# Minibinder variants against a Hyphomonadaceae HPt domain

The surface covered by the starting binder was a mostly helical face of an HPt domain-containing protein from Hyphomonadaceae. It had acidic residues at one end, aliphatic side chains across the middle and a tryptophan toward the other end, with a glycine-bearing stretch of helix alongside. The binder was a helical miniprotein of 65 residues that met this face with its first two helices.

Target sequence: MTETFALLDREHLKAMTGGDNDLAVEVIEIFRHQAEIWSRMLDPHAEASQWADAAHTLKGASLGIGAILLASKCEKAEKAGRSETPPSVTAAAVMISDIKDALGETLEEVAQVLYEFTSSPPRRAS

Starting binder sequence: RREFFRKMFEYYQESLRRVAKTMTKKQAKILIKFLLNQLKYEFDLDDEELEEIEEIFEEIVKEAQ

Here is the predicted structure of the unmutated complex.
Amino acid sequence: MTETFALLDREHLKAMTGGDNDLAVEVIEIFRHQAEIWSRMLDPHAEASQWADAAHTLKGASLGIGAILLASKCEKAEKAGRSETPPSVTAAAVMISDIKDALGETLEEVAQVLYEFTSSPPRRAS
Amino acid sequence: RREFFRKMFEYYQESLRRVAKTMTKKQAKILIKFLLNQLKYEFDLDDEELEEIEEIFEEIVKEAQ
């Protein structure tokens, strides 16, 4: 029906970590911290350059873990905020709400991945 | 702006200090590569800049281990 992106490309995450669950946990934790910081700067009442910068940075963090849907929402907002005629506060609020909704879904997905990884049988100490 | 770079770079250094004691050298190299790619994406860093940052990250891991 609608064209949609996956919430999380788990094959990307597996490939970049070499299938190492402990490393994947740390990469995901870095993402969650970055998302917390940059989502606070997504304020539609701030200057468009500021929330566009925050969207750009969140897009990069999202791509780093394979959060493709979130990255697509961030890209849309970044492009709008950097245009010659930035959107109204109302239009910006809609795009930022879309980002925050996608972020919430992504955070639930990565929490499930973390739960699965930390519930795996322990490996021998390296 | 430059404050974004500083915030990301400082956080990545803290993250490496936190995790380096429990990671193997192989794991640390992969994590450093991931962090460098994130910085390159955000700030369009050239190879020389990336090499300087990589040395800083590697020293942090070395000192923690």

All structures and changes in binding described here were computed, not measured. A script chose the mutations, and each variant was built from and compared with the baseline, the best design up to that point. Target residues are labelled as such, and all other residues belong to the binder.

## Polar contacts along helix 2

E42D shortened a glutamate that hydrogen bonded to target H56 and T57. The variant was predicted to bind about as well as the baseline and was not kept. D42 still rested against target T57 but made neither hydrogen bond, while the backbone of Y41 picked up a bond to target H56. The glutamate's bonds may have been worth little, or the new one may have made up for them.

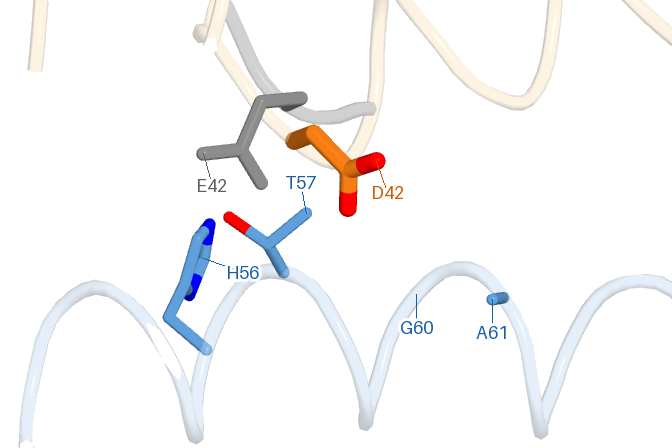
E42D beside target H56, T57, G60 and A61, with the old side chain in gray, the new one in orange and target residues in blue. These views use one predicted model apiece and draw its polar contacts as dashes; the description keeps to bonds found in a majority of the models.

Q38Y replaced a glutamine that hydrogen bonded to the backbone of target G60. The predicted change in binding was a large decrease. The variant could not be placed reliably on the target, so its contacts were unknown. Glycine lets a partner come close to the main chain, and a tyrosine ring probably could not reproduce the amide's fit there.

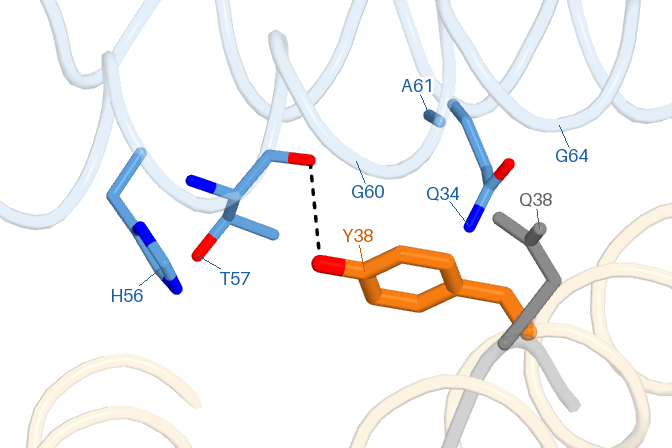
Q38Y with target Q34, T57, G60, A61 and G64.

Q27M changed a glutamine that lay against target D20 and hydrogen bonded to it. The computed effect was strongly unfavorable, and no trustworthy bound structure emerged. Methionine is close to glutamine in size but cannot donate a hydrogen bond, which suggested that this acidic loop residue needed a polar partner.

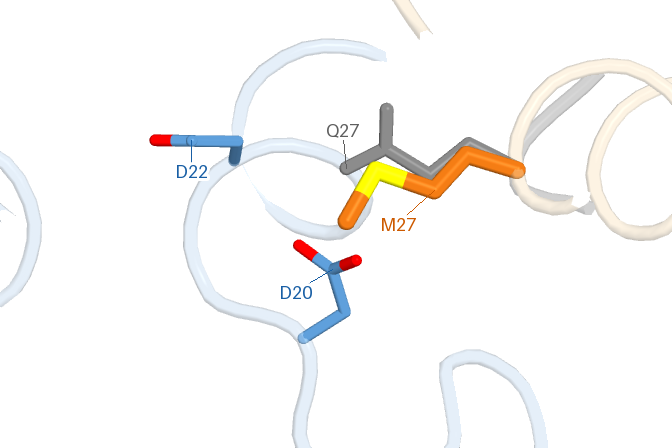
Q27M near target D20 and D22.

## The tryptophan patch and its surroundings

F4H/L35E altered F4 in helix 1, which touched target W38, M41, D53, A54 and T57, and L35 in helix 2, which only grazed target I30. This binder was predicted to underperform the baseline by a wide margin. It had no well-defined position on the target. A carboxylate beside the aliphatic middle of the site could have been costly, as could a more polar ring at position 4, but the two effects were not separated.

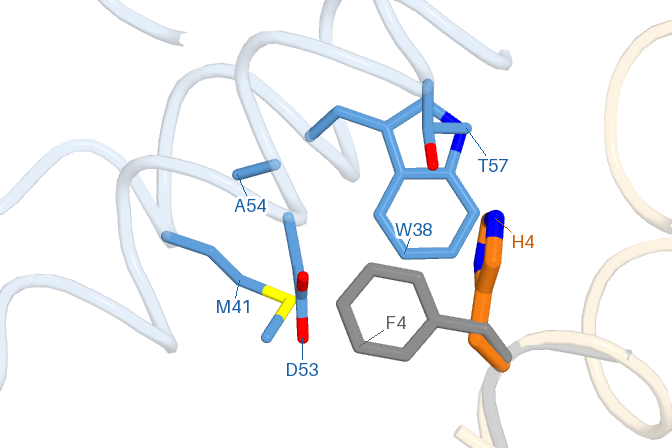
F4H with target W38, M41, D53, A54 and T57.

M23R/E42Y replaced a loop methionine lying against target E26 and the glutamate bonded to target H56 and T57. Taking on both mutations brought essentially no change in predicted binding, and the baseline stayed. R23 formed a salt bridge with target D22, Y42 leaned on target T57 and A61, and F34 reached target I30. These gains may simply have balanced the contacts given up.

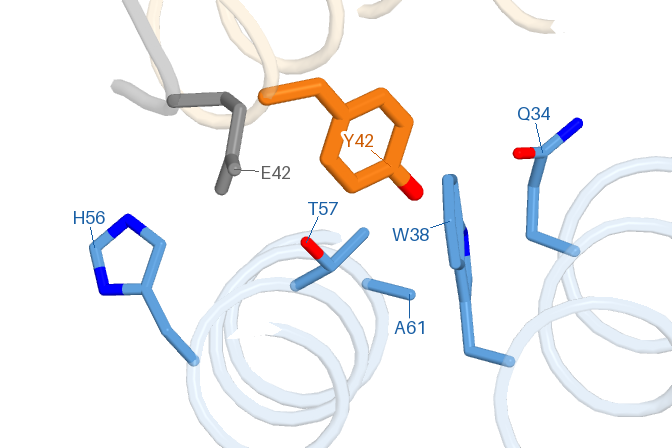
E42Y with target W38, H56, T57 and A61.

F4L put an aliphatic side chain in place of the ring that spanned target W38, M41, D53, A54 and T57. Built from the starting design, it was modelled as neither stronger nor weaker and was set aside. L4 touched only target W38 and M41, and Y41 lost contact with target L63. The wider reach of phenylalanine therefore appeared dispensable.

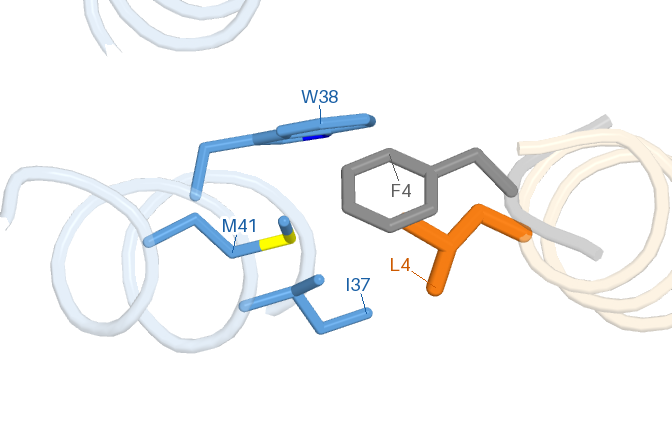
F4L beside target I37, W38 and M41.

F4M/S15T changed the same phenylalanine together with a helix 1 serine that sat against target I30. This variant was predicted to bind far better and became the baseline. M4 contacted only target W38, and T15 stayed on target I30. Elsewhere M8 gained target I37, F34 gained target I30, and Q38 added a hydrogen bond to target Q34, while Y41 left target L63 and E42 lost its bond to target T57.

Threonine's extra methyl group may have suited the neighboring isoleucine, and a flexible methionine may have let the helices settle differently. Neither mutation was tried alone, so the credit belonged to the pair.

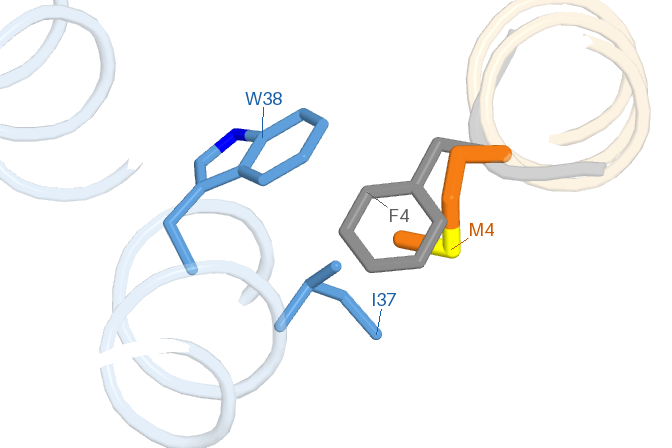
F4M beside target I37 and W38.

## The acidic edge and the central face

V19D/F43Y changed a helix 1 valine resting on target E26 and a helix 2 phenylalanine resting on target W38. Computed binding decreased sharply. D19 placed its negative charge next to target E26, the salt bridge from R18 to that glutamate disappeared, and Y43 held no consistent contact. M8 and L31 also came away from target I37 and L23, respectively. Charge repulsion was a likely cause, although F43Y could have contributed.

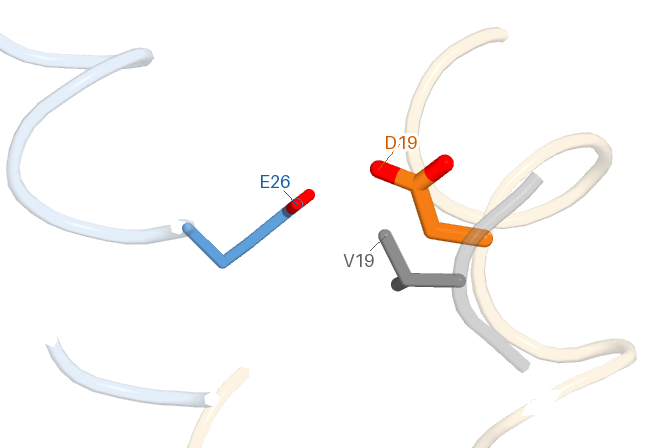
V19D next to target E26.

Y12F removed the hydroxyl from a helix 1 tyrosine that hydrogen bonded to target Q34. The predicted effect was unfavorable. F12 still touched target Q34, but Q38 and E42 also lost their hydrogen bonds to it, although E42 regained one to target T57. The hydroxyl seemed to support a small polar network around the target glutamine.

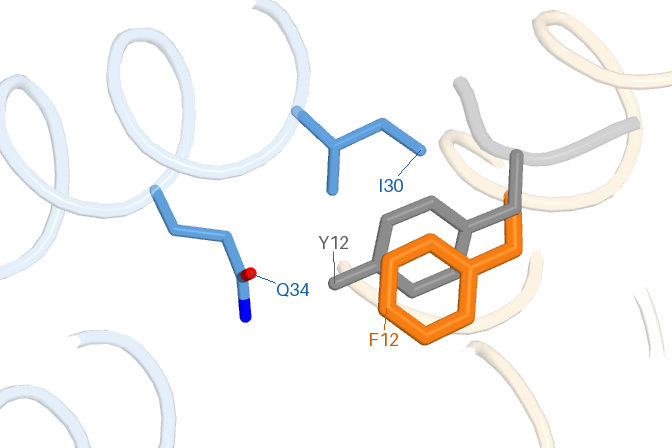
Y12F with target I30 and Q34.

F34I replaced the helix 2 ring that lay among target M16, V27, I30 and G64. The resulting binder was predicted to fall far short of the baseline. Of those partners, I34 kept only target M16. A shorter, branched side chain probably could not span this hydrophobic patch as the flat ring had.

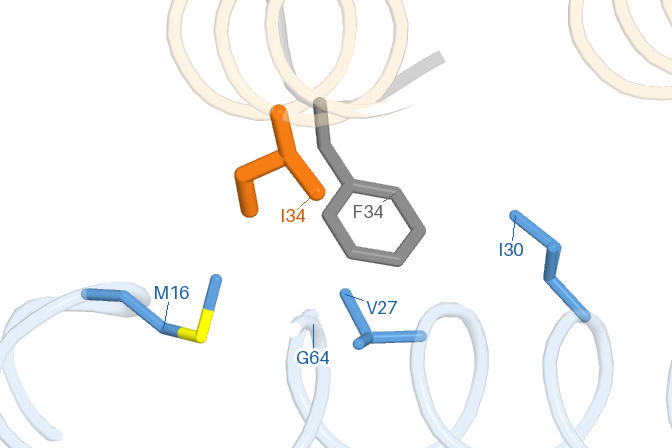
F34I among target M16, V27, I30 and G64.

## The glycine-bearing helix

Q38Y was also tried on the F4M/S15T baseline, where the glutamine bonded to both target Q34 and the backbone of target G60. Adopting it would have meant a large loss of predicted binding. As before, no dependable bound arrangement was found, consistent with a site poorly suited to a bulky ring.

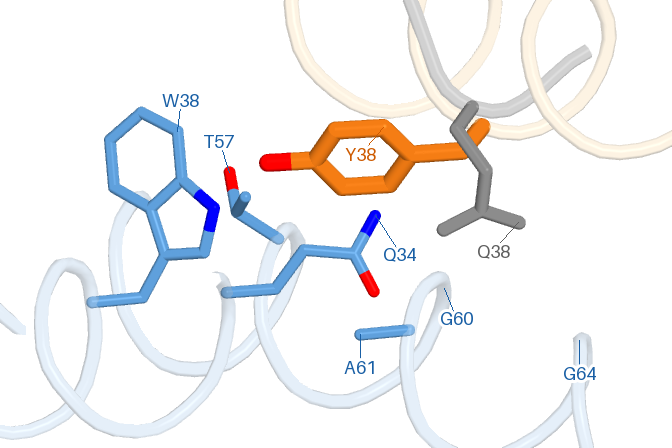
Q38Y with target Q34, W38, G60, A61 and G64.

Q38M exchanged that bridging glutamine for a nonpolar side chain of similar size. Built from the same baseline, it was by far the weaker binder in the prediction. M38 lay against target G60 and A61 without either hydrogen bond. E42 lost its bond to target Q34, and M8 and F43 lost target I37 and W38, respectively. Since methionine found room and still fared badly, the amide itself was probably what mattered at position 38.

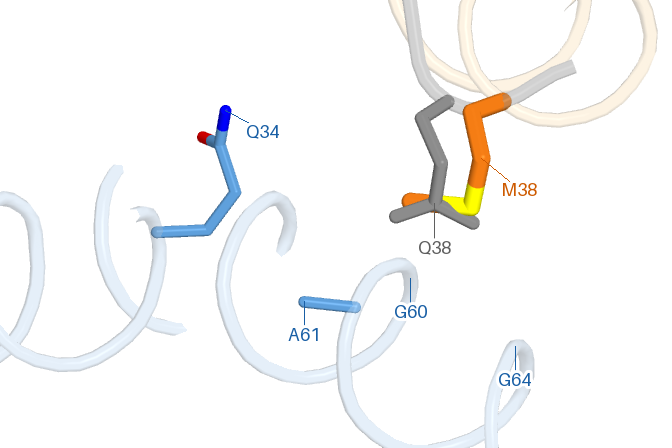
Q38M with target Q34, G60, A61 and G64.

## Helix 1 and the aliphatic middle

K7I/R18Y replaced a lysine that only brushed target I37 and the arginine that formed a salt bridge with target E26. The variant was predicted to bind much worse. I7 made nonpolar contacts with target I37 and W38, but Y18 found no lasting partner, and Q38 and E42 lost their bonds to target Q34. Loss of the salt bridge, also seen with V19D/F43Y, was a plausible cause, though neither variant isolated it.

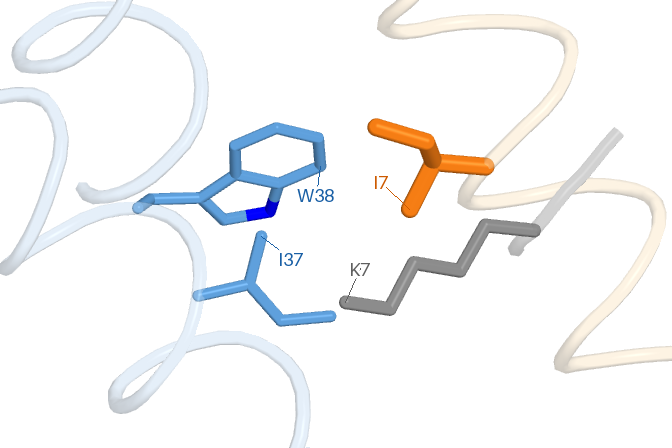
K7I beside target I37 and W38.

Y11R/F34Y altered the tyrosine lying on target I30 and H33 and the phenylalanine covering target M16, V27, I30 and G64. The modelled change in binding was a steep decrease, and the bound structure was too uncertain to interpret. Both mutations brought polar groups toward the hydrophobic surface around target I30, where burying either a charge or a hydroxyl could have been costly.

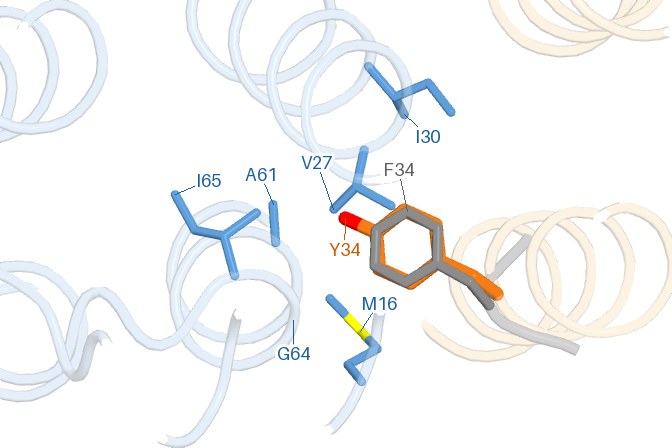
F34Y among target M16, V27, I30 and G64.

## The binder's N-terminus and the rim of the site

R1M/L31V changed the N-terminal arginine, which formed a salt bridge with target D53, and a helix 2 leucine that sat on target L23. The effect on predicted binding was unfavorable. M1 touched target W38 and D53, whereas V31 hardly reached target L23. M23 and Q27 gained contact with that leucine, but Q38 lost its bond to target G60 and Y41 left target H56. Shortening residue 31 may have shifted helix 2, although its role was not tested alone.

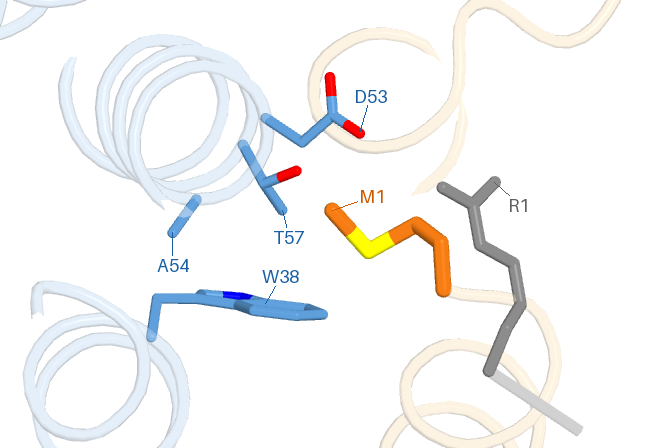
R1M with target W38, D53, A54 and T57.

R1S put a small, neutral residue in place of the arginine paired with target D53. This binder was predicted to outbind the baseline and was carried forward. S1 had no persistent contact with the target, and no other contacts changed, so they did not explain the gain. The result did suggest that the terminal salt bridge was unnecessary, and that its loss was not what had hurt R1M/L31V.

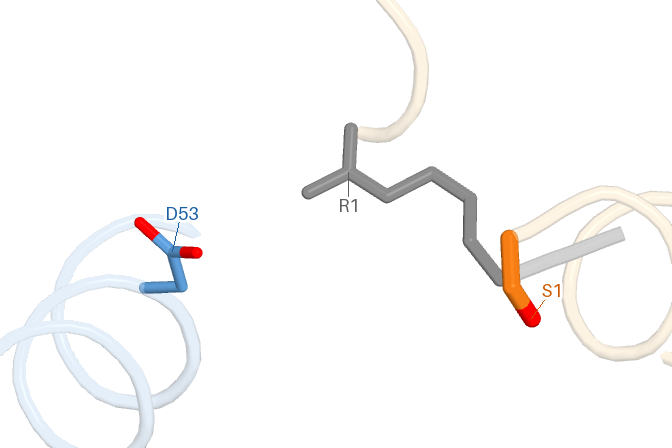
R1S near target D53.

## Around target Q34, and the binder's third helix

Y12F/E42N changed two residues that hydrogen bonded to target Q34, with E42 also touching target W38 and T57. Adding the pair to the new baseline left predicted binding about the same, and it was not kept. F12 lay against target Q34, and N42 kept only target T57. Q38 lost its bond to target Q34, and M8 and F43 lost target I37 and W38, respectively. M4 spread onto target D53 and T57, which may have offset some of the losses.

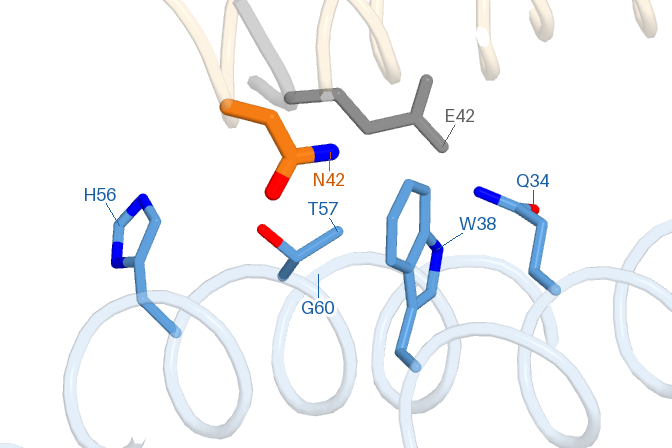
E42N with target Q34, W38, H56 and T57.

I53V trimmed a helix 3 isoleucine that had no regular contact with the target. The variant was computed to be neither stronger nor weaker than the baseline, which stayed in place. V53 made no such contact either, so this conservative change probably lay too far from the interface to matter.

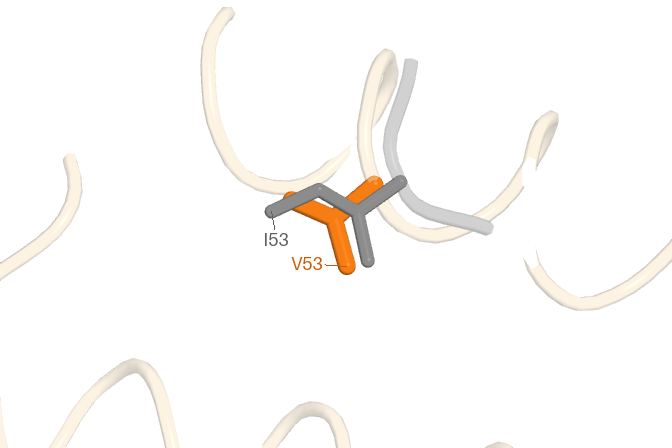
I53V, with no target residue close enough to be drawn.

Y12F was then made alone on the baseline carrying R1S, again removing the hydroxyl bonded to target Q34. The variant was predicted to bind worse. F12 now lay on target I30, M8 lost target I37, and both E42 and F43 lost target W38. The hydroxyl thus appeared useful on both baselines that had E42. N42 had seemingly offset its loss, for reasons the contacts left unclear.

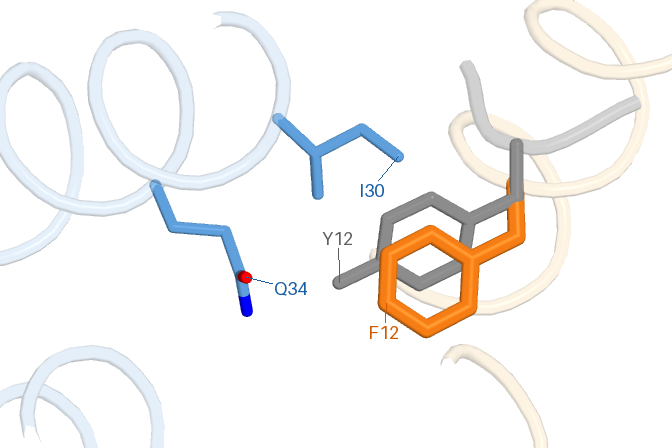
Y12F beside target I30 and Q34.

## The interface as a whole

The best design carried R1S/F4M/S15T. It was predicted to bind far better than the starting design, and its interface was modelled with confidence.

Final binder sequence: SREMFRKMFEYYQETLRRVAKTMTKKQAKILIKFLLNQLKYEFDLDDEELEEIEEIFEEIVKEAQ

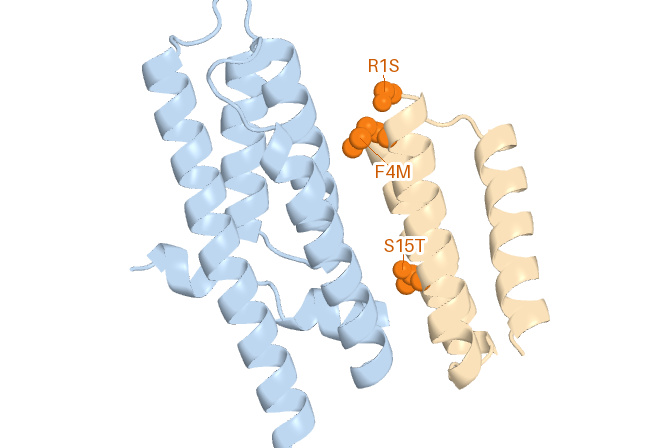
The final complex, with the target in pale blue, the binder in pale orange and the side chains changed by R1S/F4M/S15T as orange spheres.

The predictions favored nonpolar cover for the middle of the site, with phenylalanine at 34 across target M16, V27, I30 and G64. Y11, T15 and L35 also surrounded target I30, binder I30 and L31 covered target L23, and M4, M8 and F43 met target W38, although most of these were not tested singly. Methionine at 4 and threonine at 15 were favored as a pair, and serine was preferred to arginine at position 1.

Around that core, the predictions favored specific polar partners: glutamine at 38 for target Q34 and the backbone of target G60, glutamine at 27 for target D20, tyrosine at 12 for target Q34, and probably arginine at 18 for target E26. Position 42 was comparatively tolerant. They disfavored tyrosine or methionine at 38, methionine at 27, isoleucine at 34 and removal of the Y12 hydroxyl alone. On the less certain evidence of paired mutations, they also disfavored an acid beside target E26 and new charges beside target I30.